# Mutating an antibody Fv against a YtkA-like domain

The starting design is an antibody Fv that meets its target, a YtkA-like domain-containing protein, through CDR-H2, CDR-H3, CDR-L1 and CDR-L3. Nothing here rests on measured binding: every structure and effect is a prediction.

Target sequence: MTTALMKHAVTAALAAALSVTAFSAAKADITDYEFRLVQTEVKHGKGAIVAVRLVEKRSGKAVPDAVIFATRIDMAPDGMETMAAPIEALPSTEPGVYRFKTNLTMAGGWRLSLGAKIQGETGTIENKLVLKATP

Starting design: VH: DVQLVESGGGLVQPGGSRKLSCAASGFKVSKRTMHWVRQAPEKGLEWVAYIGGWPGTKYYADTVKGRFTISRDNPKNTLFLQMTSLRSEDTAMYYCARNGGGKDKYDMAFDVWGAGTTVTVSS VL: DIQLTQSPASLAVSLGQRVTISCRASESVSQNGINYLQWYQQKPGQPPKLLIYAASNLESGVPARFSGSGSGTDFSLNIHPVEEDDIAMYFCQQGYWDPLTFGGGTKLEIK

Backbone model:
């Protein structure tokens, strides 16, 4: 009589073990992510391509699921913040890489300012990245 | 109180070299984009080169690229234009000019000019 | 390279009249409501002097009879009323695209 009750207890223990495995996904904080320039120097000119990679800071792994909702590029590093250019998103060629077409109208210091959301995260990323437009 | 004074002009033979100086007072050349602009006799204005405040990028007109070098000595508060392989087409009054930067809407305007120095390239 | 075409190349007017000088750019020199177009006055034997920056802003010490207007590719300098002190060359300049460029100039004379 006692041996039949132990077979039912084993089945219940397996169900509890499956419940524990569903707990392993931890949410990252939005501050665990940052944009990095793919190239820190880009030739100045019309139709210049500027690219950023979204990474998790600790691992350096690329993060493919961002929505970039704000962009600005200007010459604030060169002391000319009102020197801005049009900037438009291009199709990505690589997961976690976000490409833009702009006009780097002057050689010198430029700043790319980005606002983004990551799918599955709360909050926003705001980064300002300094690049050199080469002659 | 803000002043730019050019020097180093004169007569030079074709193929020769000349170094122009622009002494600045009342501001720091390290903090501003600085320009050279030239004017051939009885002609219009031609931009020649600039050197930026940061990262100190140099940019040249195609007519002088490879022959002219813009530079500055920040401790001496002085801008330079080193000219080599001079041609008759380089004969002009050479002005240094200050970028109007640091204020909205002044970017890449020339708010202060020197009186100029003349370079004459003649055989 | 951005070409700036000024018109007229020269003009003579009577004292007290209005002068309009045109500057046309081969490509837009405006972005985000900012016009990267300047006007300079050059009197004989003198360096250029900044009159107008960003199309419409008077430089300090410039008389109010000078004014500028325009955006994109089309710009104007106005002088009203014209005075004898206004005998000079006038140049437009764009500061948005490398290389920086000037218009060919407009000679103003008083008849």
């Amino acid at each position: 009589m006692t041996t039949a009750l132990m077979k039912h207890a084993v089945t219940a223990a397996l169900a509890a073990a499956l419940s524990v495995t569903a707990f392993s996904a931890a949410k990252a904080d939005i501050t665990d992510y940052e944009f990095r320039l793919v190239q820190t120097e880009v030739k100045h000119g019309k139709g210049a391509i500027v690219a950023v990679r979204l990474v998790e800071k600790r691992s350096g792994k690329a993060v493919p699921d961002a929505v970039i909702f704000a962009t600005r590029i200007d010459m604030a590093p060169d002391g000319m913040e009102t020197m801005a250019a049009p900037i438009e998103a291009l199709p990505s060629t690589e997961p976690g890489v976000y490409r833009f077409k702009t006009n780097l109208t002057m050689a010198g210091g430029w700043r790319l300012s980005l606002g983004a959301k990551i799918q599955g995260e709360t909050g926003t990323i705001e980064n300002k990245l300094v690049l050199k437009a080469t002659p | 109180d803000v002043q730019l004074v050019e020097s180093g002009g004169g007569l030079v033979q074709p193929g020769g070299s000349r170094k122009l100086s622009c002494a600045a007072s009342g501001f720091k050349v390290s903090k501003r984009t600085m320009h050279w602009v030239r004017q051939a006799p009885e002609k219009g204005l031609e931009w020649v080169a600039y050197i930026g405040g940061w990262p100190g990028t140099k940019y040249y007109a195609d007519t002088v690229k490879g022959r002219f070098t813009i530079s500055r000595d920040n401790p001496k508060n002085t801008l330079f234009l080193q000219m080599t392989s001079l041609r008759s087409e380089d004969t002009a009054m050479y002005y240094c000019a200050r970028n109007g930067g640091g204020k909205d809407k002044y970017d890449m305007a020339f708010d202060v000019w020197g009186a100029g120095t003349t370079v004459t390239v003649s055989s | 390279d951005i070409q700036l075409t000024q018109s007229p190349a020269s003009l003579a007017v009577s004292l007290g009249q209005r002068v309009t000088i045109s500057c046309r750019a081969s490509e837009s020199v405006s972005q985000n409501g900012i016009n990267y177009l300047q006007w300079y006055q050059q009197k004989p034997g003198q360096p250029p002097k900044l009159l107008i920056y960003a199309a419409s802003n008077l430089e300090s010490g410039v008389p109010a009879r000078f004014s500028g207007s325009g955006s994109g590719t089309d710009f104007s300098l106005n002088i009203h009323p014209v005075e004898e002190d206004d005998i000079a060359m006038y140049f437009c300049q764009q500061g948005y695209w490398d290389p920086l460029t000037f218009g060919g100039g407009t000679k103003l004379e008083i008849k």

Numbering is sequential along each chain. Binder residues are labelled heavy or light; all others belong to the target.

CDR-H2 lies against target Pro77, Asp78 and the Ala107–Gly109 stretch. CDR-H3 and CDR-L1 share the target loop from Met80 to Pro86, while CDR-L3 runs alongside Thr105 and Met106. Nearby, light Glu27 forms a salt bridge with target Lys46.

## Round 1: heavy G52L

Heavy Gly52, in CDR-H2, only grazes target Asp78. Built from the starting design, the G52L variant is predicted to be much the weaker binder.

The leucine rests against Asp78, but heavy Gly53 loses its backbone hydrogen bond to that residue, and heavy Thr57 leaves Ala107 and Pro135. The added bulk probably displaces the loop.

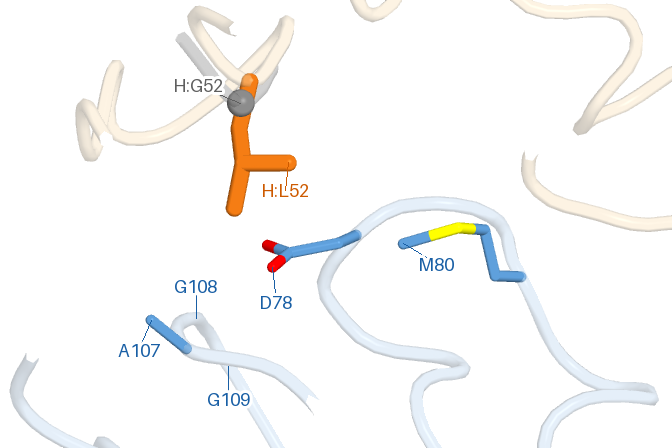
Heavy G52L near target Asp78, Met80 and Ala107–Gly109, with the old side chain gray, the new one orange and target residues blue. Here and below, any dashes link polar atoms that lie close in one sampled model; some don't hold up in repeat predictions, and the text doesn't count them.

## Round 2: heavy D107V

Heavy Asp107, in CDR-H3, hydrogen-bonds to target Thr82 and the Met83 backbone. The predicted effect of D107V on binding, judged against the working design, is a large reduction.

Valine finds no lasting contact. Its side chain cannot hydrogen-bond, so the mutation likely removes a polar anchor without replacing it.

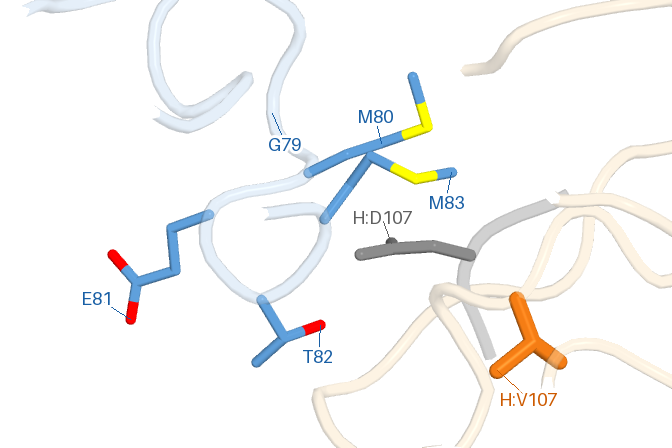
Heavy D107V beside target Gly79 through Met83.

## Round 3: heavy P55L

Heavy Pro55, in CDR-H2, leans on target Gly108 and Lys132. With P55L, the Fv is expected to bind about as tightly as the working design, and the proline stays.

Leucine keeps Lys132 and trades Gly108 for Gly109, apparently an even exchange of nonpolar contact.

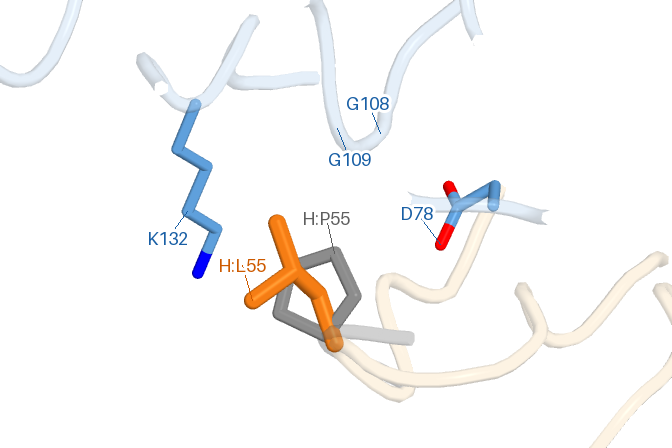
Heavy P55L with target Asp78, Gly108, Gly109 and Lys132.

## Round 4: light W97H

Light Trp97, in CDR-L3, lies against target Lys46, Asn103 and Thr105. The W97H variant is modelled as neither stronger nor weaker than the working design, and is set aside.

Histidine keeps Lys46 and Thr105 and hydrogen-bonds to the Thr105 backbone. It gives up Asn103, which light Gln31 now hydrogen-bonds. These polar gains may offset the smaller ring.

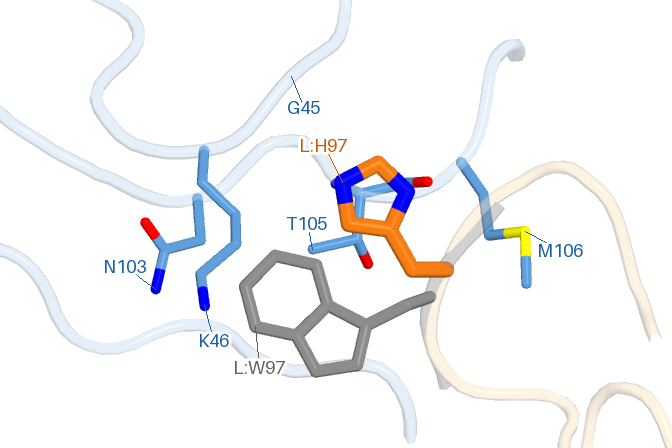
Light W97H with target Lys46, Asn103 and Thr105.

## Round 5: light D98L

Light Asp98, in CDR-L3, touches target His44 and Met106, pairs backbone to backbone with Thr105, and hydrogen-bonds to the Ala107 backbone. The computed effect of D98L on binding is a reduction.

Leucine retains only Met106, and light Tyr96 also loses its backbone bond to Thr105. Since a substitution need not break backbone bonds, I suspect the aspartate holds this loop in register.

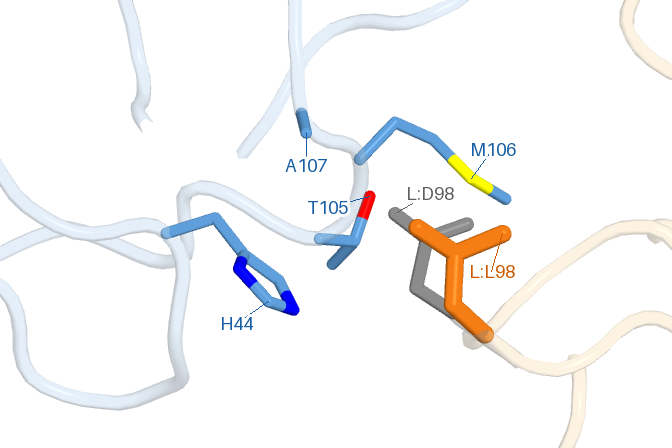
Light D98L with target His44 and Thr105–Ala107.

## Round 6: light D98F

D98F replaces the same aspartate, with its contacts to target His44 and Thr105–Ala107, by an aromatic ring. The result is predicted to be a far looser binder than the working design.

The modelled pose is too uncertain to read contacts from. Like leucine, phenylalanine lacks the carboxylate, and its greater bulk may compound that loss.

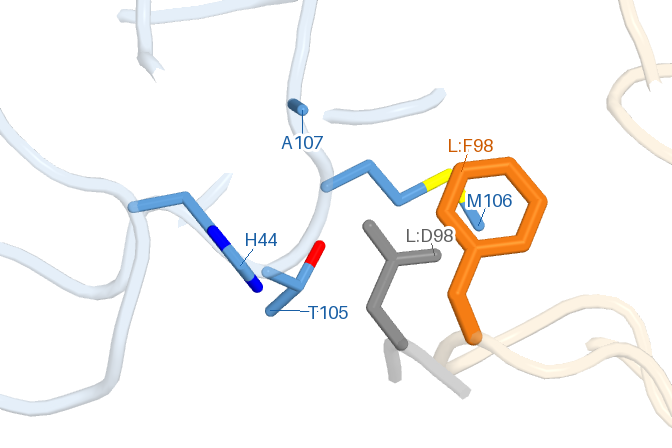
Light D98F with target His44 and Thr105–Ala107.

## Round 7: light G95R

Light Gly95, in CDR-L3, just brushes target Met83 and Met106. The G95R variant comes out about level with the working design in predicted affinity, so glycine remains.

Arginine reaches Met106, and heavy Asp107 gains backbone partners at Glu81 and Thr82. However, heavy Met108 loses Met80 and Met106, so the long side chain seems mainly to redistribute contacts.

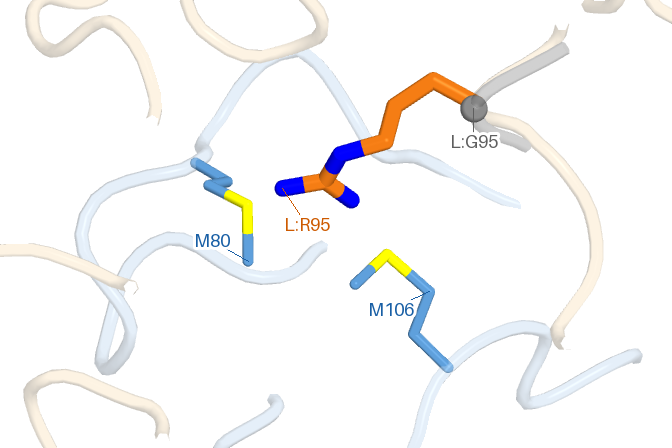
Light G95R with target Met80 and Met106.

## Round 8: heavy G53I

Heavy Gly53, in CDR-H2, hydrogen-bonds through its backbone to target Asp78. The predicted effect of G53I on binding is an improvement, and this variant becomes the working design.

Isoleucine keeps the bond and adds side-chain contact with Asp78. Heavy Thr57 exchanges Ala107 and Pro135 for a hydrogen bond to Asp78, and heavy Trp54 reaches Lys132. Replacing flexible glycine with a branched, nonpolar residue may steady the loop around the target aspartate.

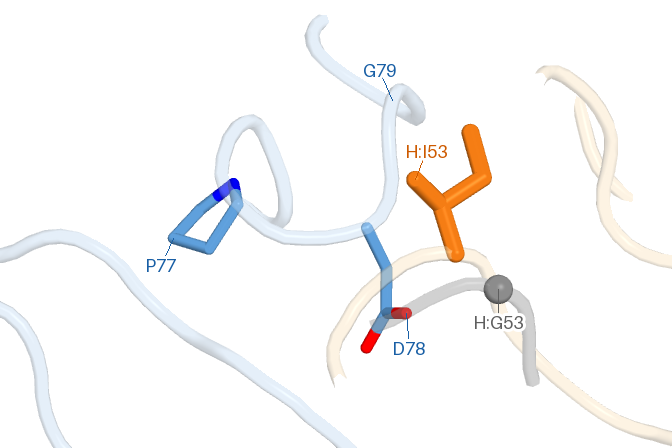
Heavy G53I with target Pro77, Asp78 and Gly79.

## Round 9: heavy I53N

Heavy Ile53 now holds target Asp78 through both backbone and side chain. With I53N, the Fv is expected to bind more loosely than the working design, so isoleucine stays.

Asparagine makes the same contacts, which therefore do not explain the drop, although light Tyr96 loses its bond to the Ala84 backbone. Isoleucine's shape or hydrophobicity may matter more than simply touching Asp78.

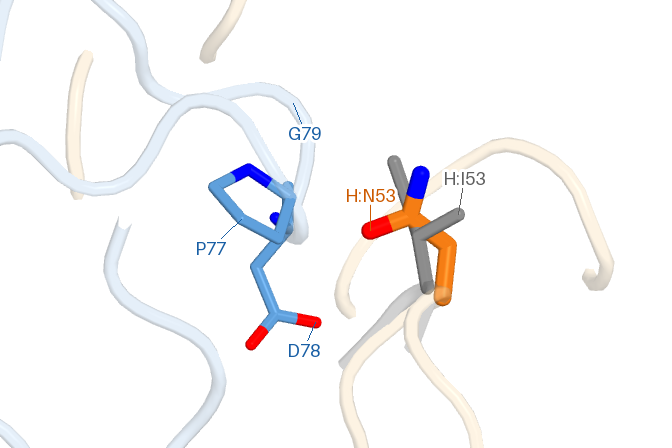
Heavy I53N with target Pro77, Asp78 and Gly79.

## Round 10: heavy P55L

In the design carrying G53I, heavy Pro55 has no persistent target contact. The P55L variant built on this background is predicted to be neither stronger nor weaker, and is not kept.

Leucine reaches Lys132, while heavy Thr57 swings from Asp78 back to Ala107 and Pro135. On both backgrounds, this position seems indifferent between proline and leucine.

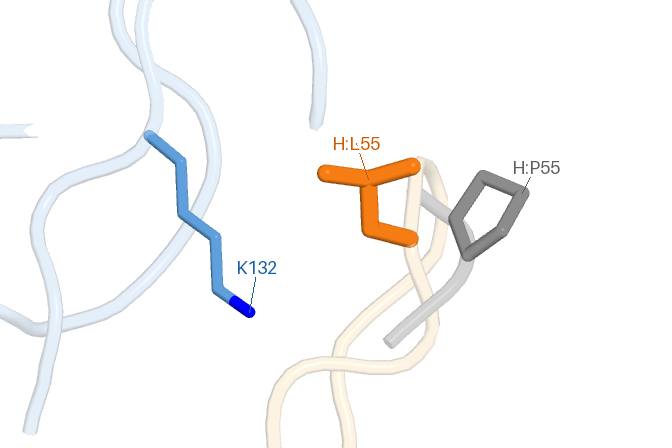
Heavy P55L with target Lys132.

## Round 11: heavy G52T

Heavy Gly52 still makes only glancing contact with target Asp78. The computed effect of G52T on binding is neutral, leaving the working design unchanged.

Threonine touches and hydrogen-bonds Asp78 while heavy Thr57 lets go, so one partner may simply replace another. A small polar residue seems to fit where leucine did not, though the backgrounds differ.

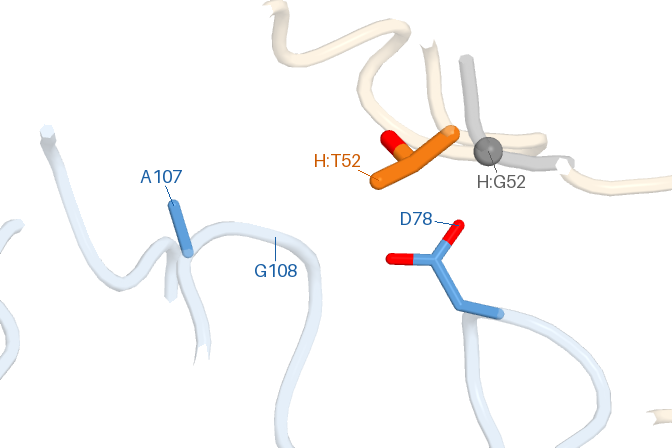
Heavy G52T with target Asp78, Ala107 and Gly108.

## Round 12: light I34V

Light Ile34, in CDR-L1, sits at the fringe of target Thr82. With I34V, the Fv is predicted to bind as tightly as the working design, which keeps its isoleucine.

The shorter valine makes no sustained contact, suggesting a peripheral position. The salt bridge from light Glu27 to Lys46 also disappears without evident cost.

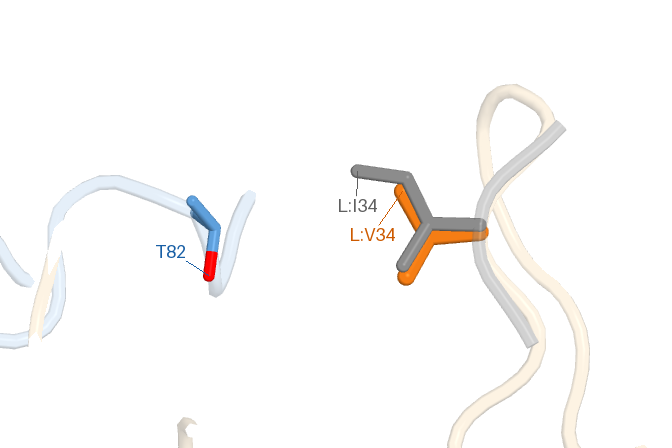
Light I34V with target Thr82.

## Round 13: heavy W54V

Heavy Trp54, in CDR-H2, spans target Pro77, Gly108, Gly109 and Val130–Lys132, with its backbone bonded to Asp78. The W54V variant is modelled as about equal in affinity to the working design, and is not carried forward.

Valine retains Pro77, Gly109 and the backbone bond, and now touches Asp78, but loses the Val130–Lys132 strand. Heavy Thr57 picks up Lys132 and heavy Thr33 bonds to the Asp78 backbone, perhaps compensating for the missing ring.

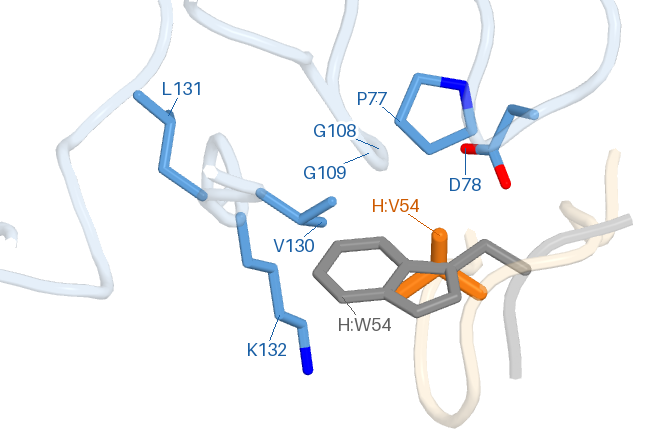
Heavy W54V with target Pro77, Asp78, Gly108, Gly109 and Val130–Lys132.

## Round 14: heavy M108N

Heavy Met108, in CDR-H3, sits among target Met80, Met83 and Met106. The predicted effect of M108N on binding is an improvement, and the mutation is kept.

Asparagine stays against Met80 and Met106, loses Met83, and shows no hydrogen bond to the target. The contacts do not explain the gain; possibly a shorter side chain fits more comfortably.

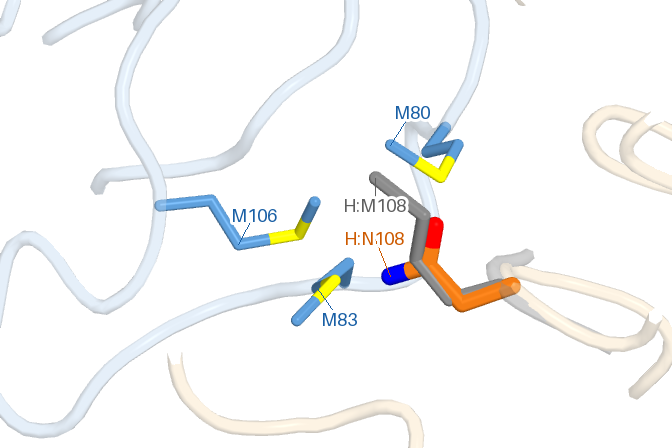
Heavy M108N with target Met80, Met83 and Met106.

## The final design

The best design overall carries heavy G53I and M108N. It is predicted to bind far more strongly than the starting design, with a confidently modelled interface.

Final design: VH: DVQLVESGGGLVQPGGSRKLSCAASGFKVSKRTMHWVRQAPEKGLEWVAYIGIWPGTKYYADTVKGRFTISRDNPKNTLFLQMTSLRSEDTAMYYCARNGGGKDKYDNAFDVWGAGTTVTVSS VL: DIQLTQSPASLAVSLGQRVTISCRASESVSQNGINYLQWYQQKPGQPPKLLIYAASNLESGVPARFSGSGSGTDFSLNIHPVEEDDIAMYFCQQGYWDPLTFGGGTKLEIK

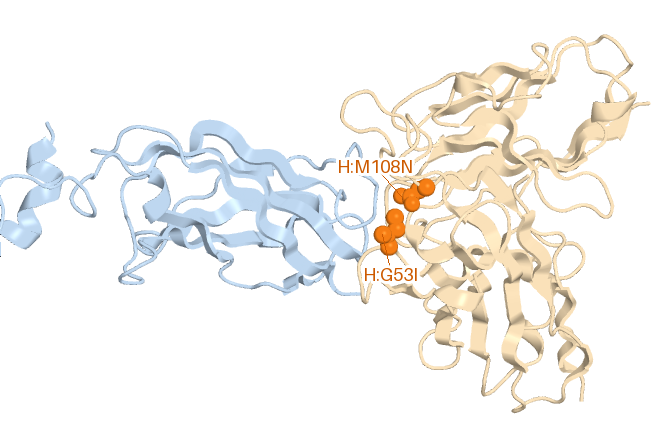
The final complex, with the target pale blue, the binder pale orange and the side chains that differ from the start as orange spheres.

## What this target wants

The predictions favor preserving aspartate at heavy 107, facing target Thr82, and at light 98, facing Thr105–Ala107. The hydrophobic replacements tried at these positions all weaken predicted binding.

Around target Asp78, they favor branched, nonpolar isoleucine at heavy 53 over glycine or asparagine, and a small residue at heavy 52, avoiding leucine. Against the target's methionines, they prefer compact asparagine to methionine at heavy 108, so matching hydrophobe to hydrophobe is no sure guide.

Heavy Tyr50 and Tyr59 and light Tyr36 and Tyr96 supply aromatic contacts, though their importance is untested. Heavy 54 and 55 and light 34, 95 and 97 tolerate the substitutions tried, without predicted gain. An added contact counts for little in these models when neighboring residues give up theirs.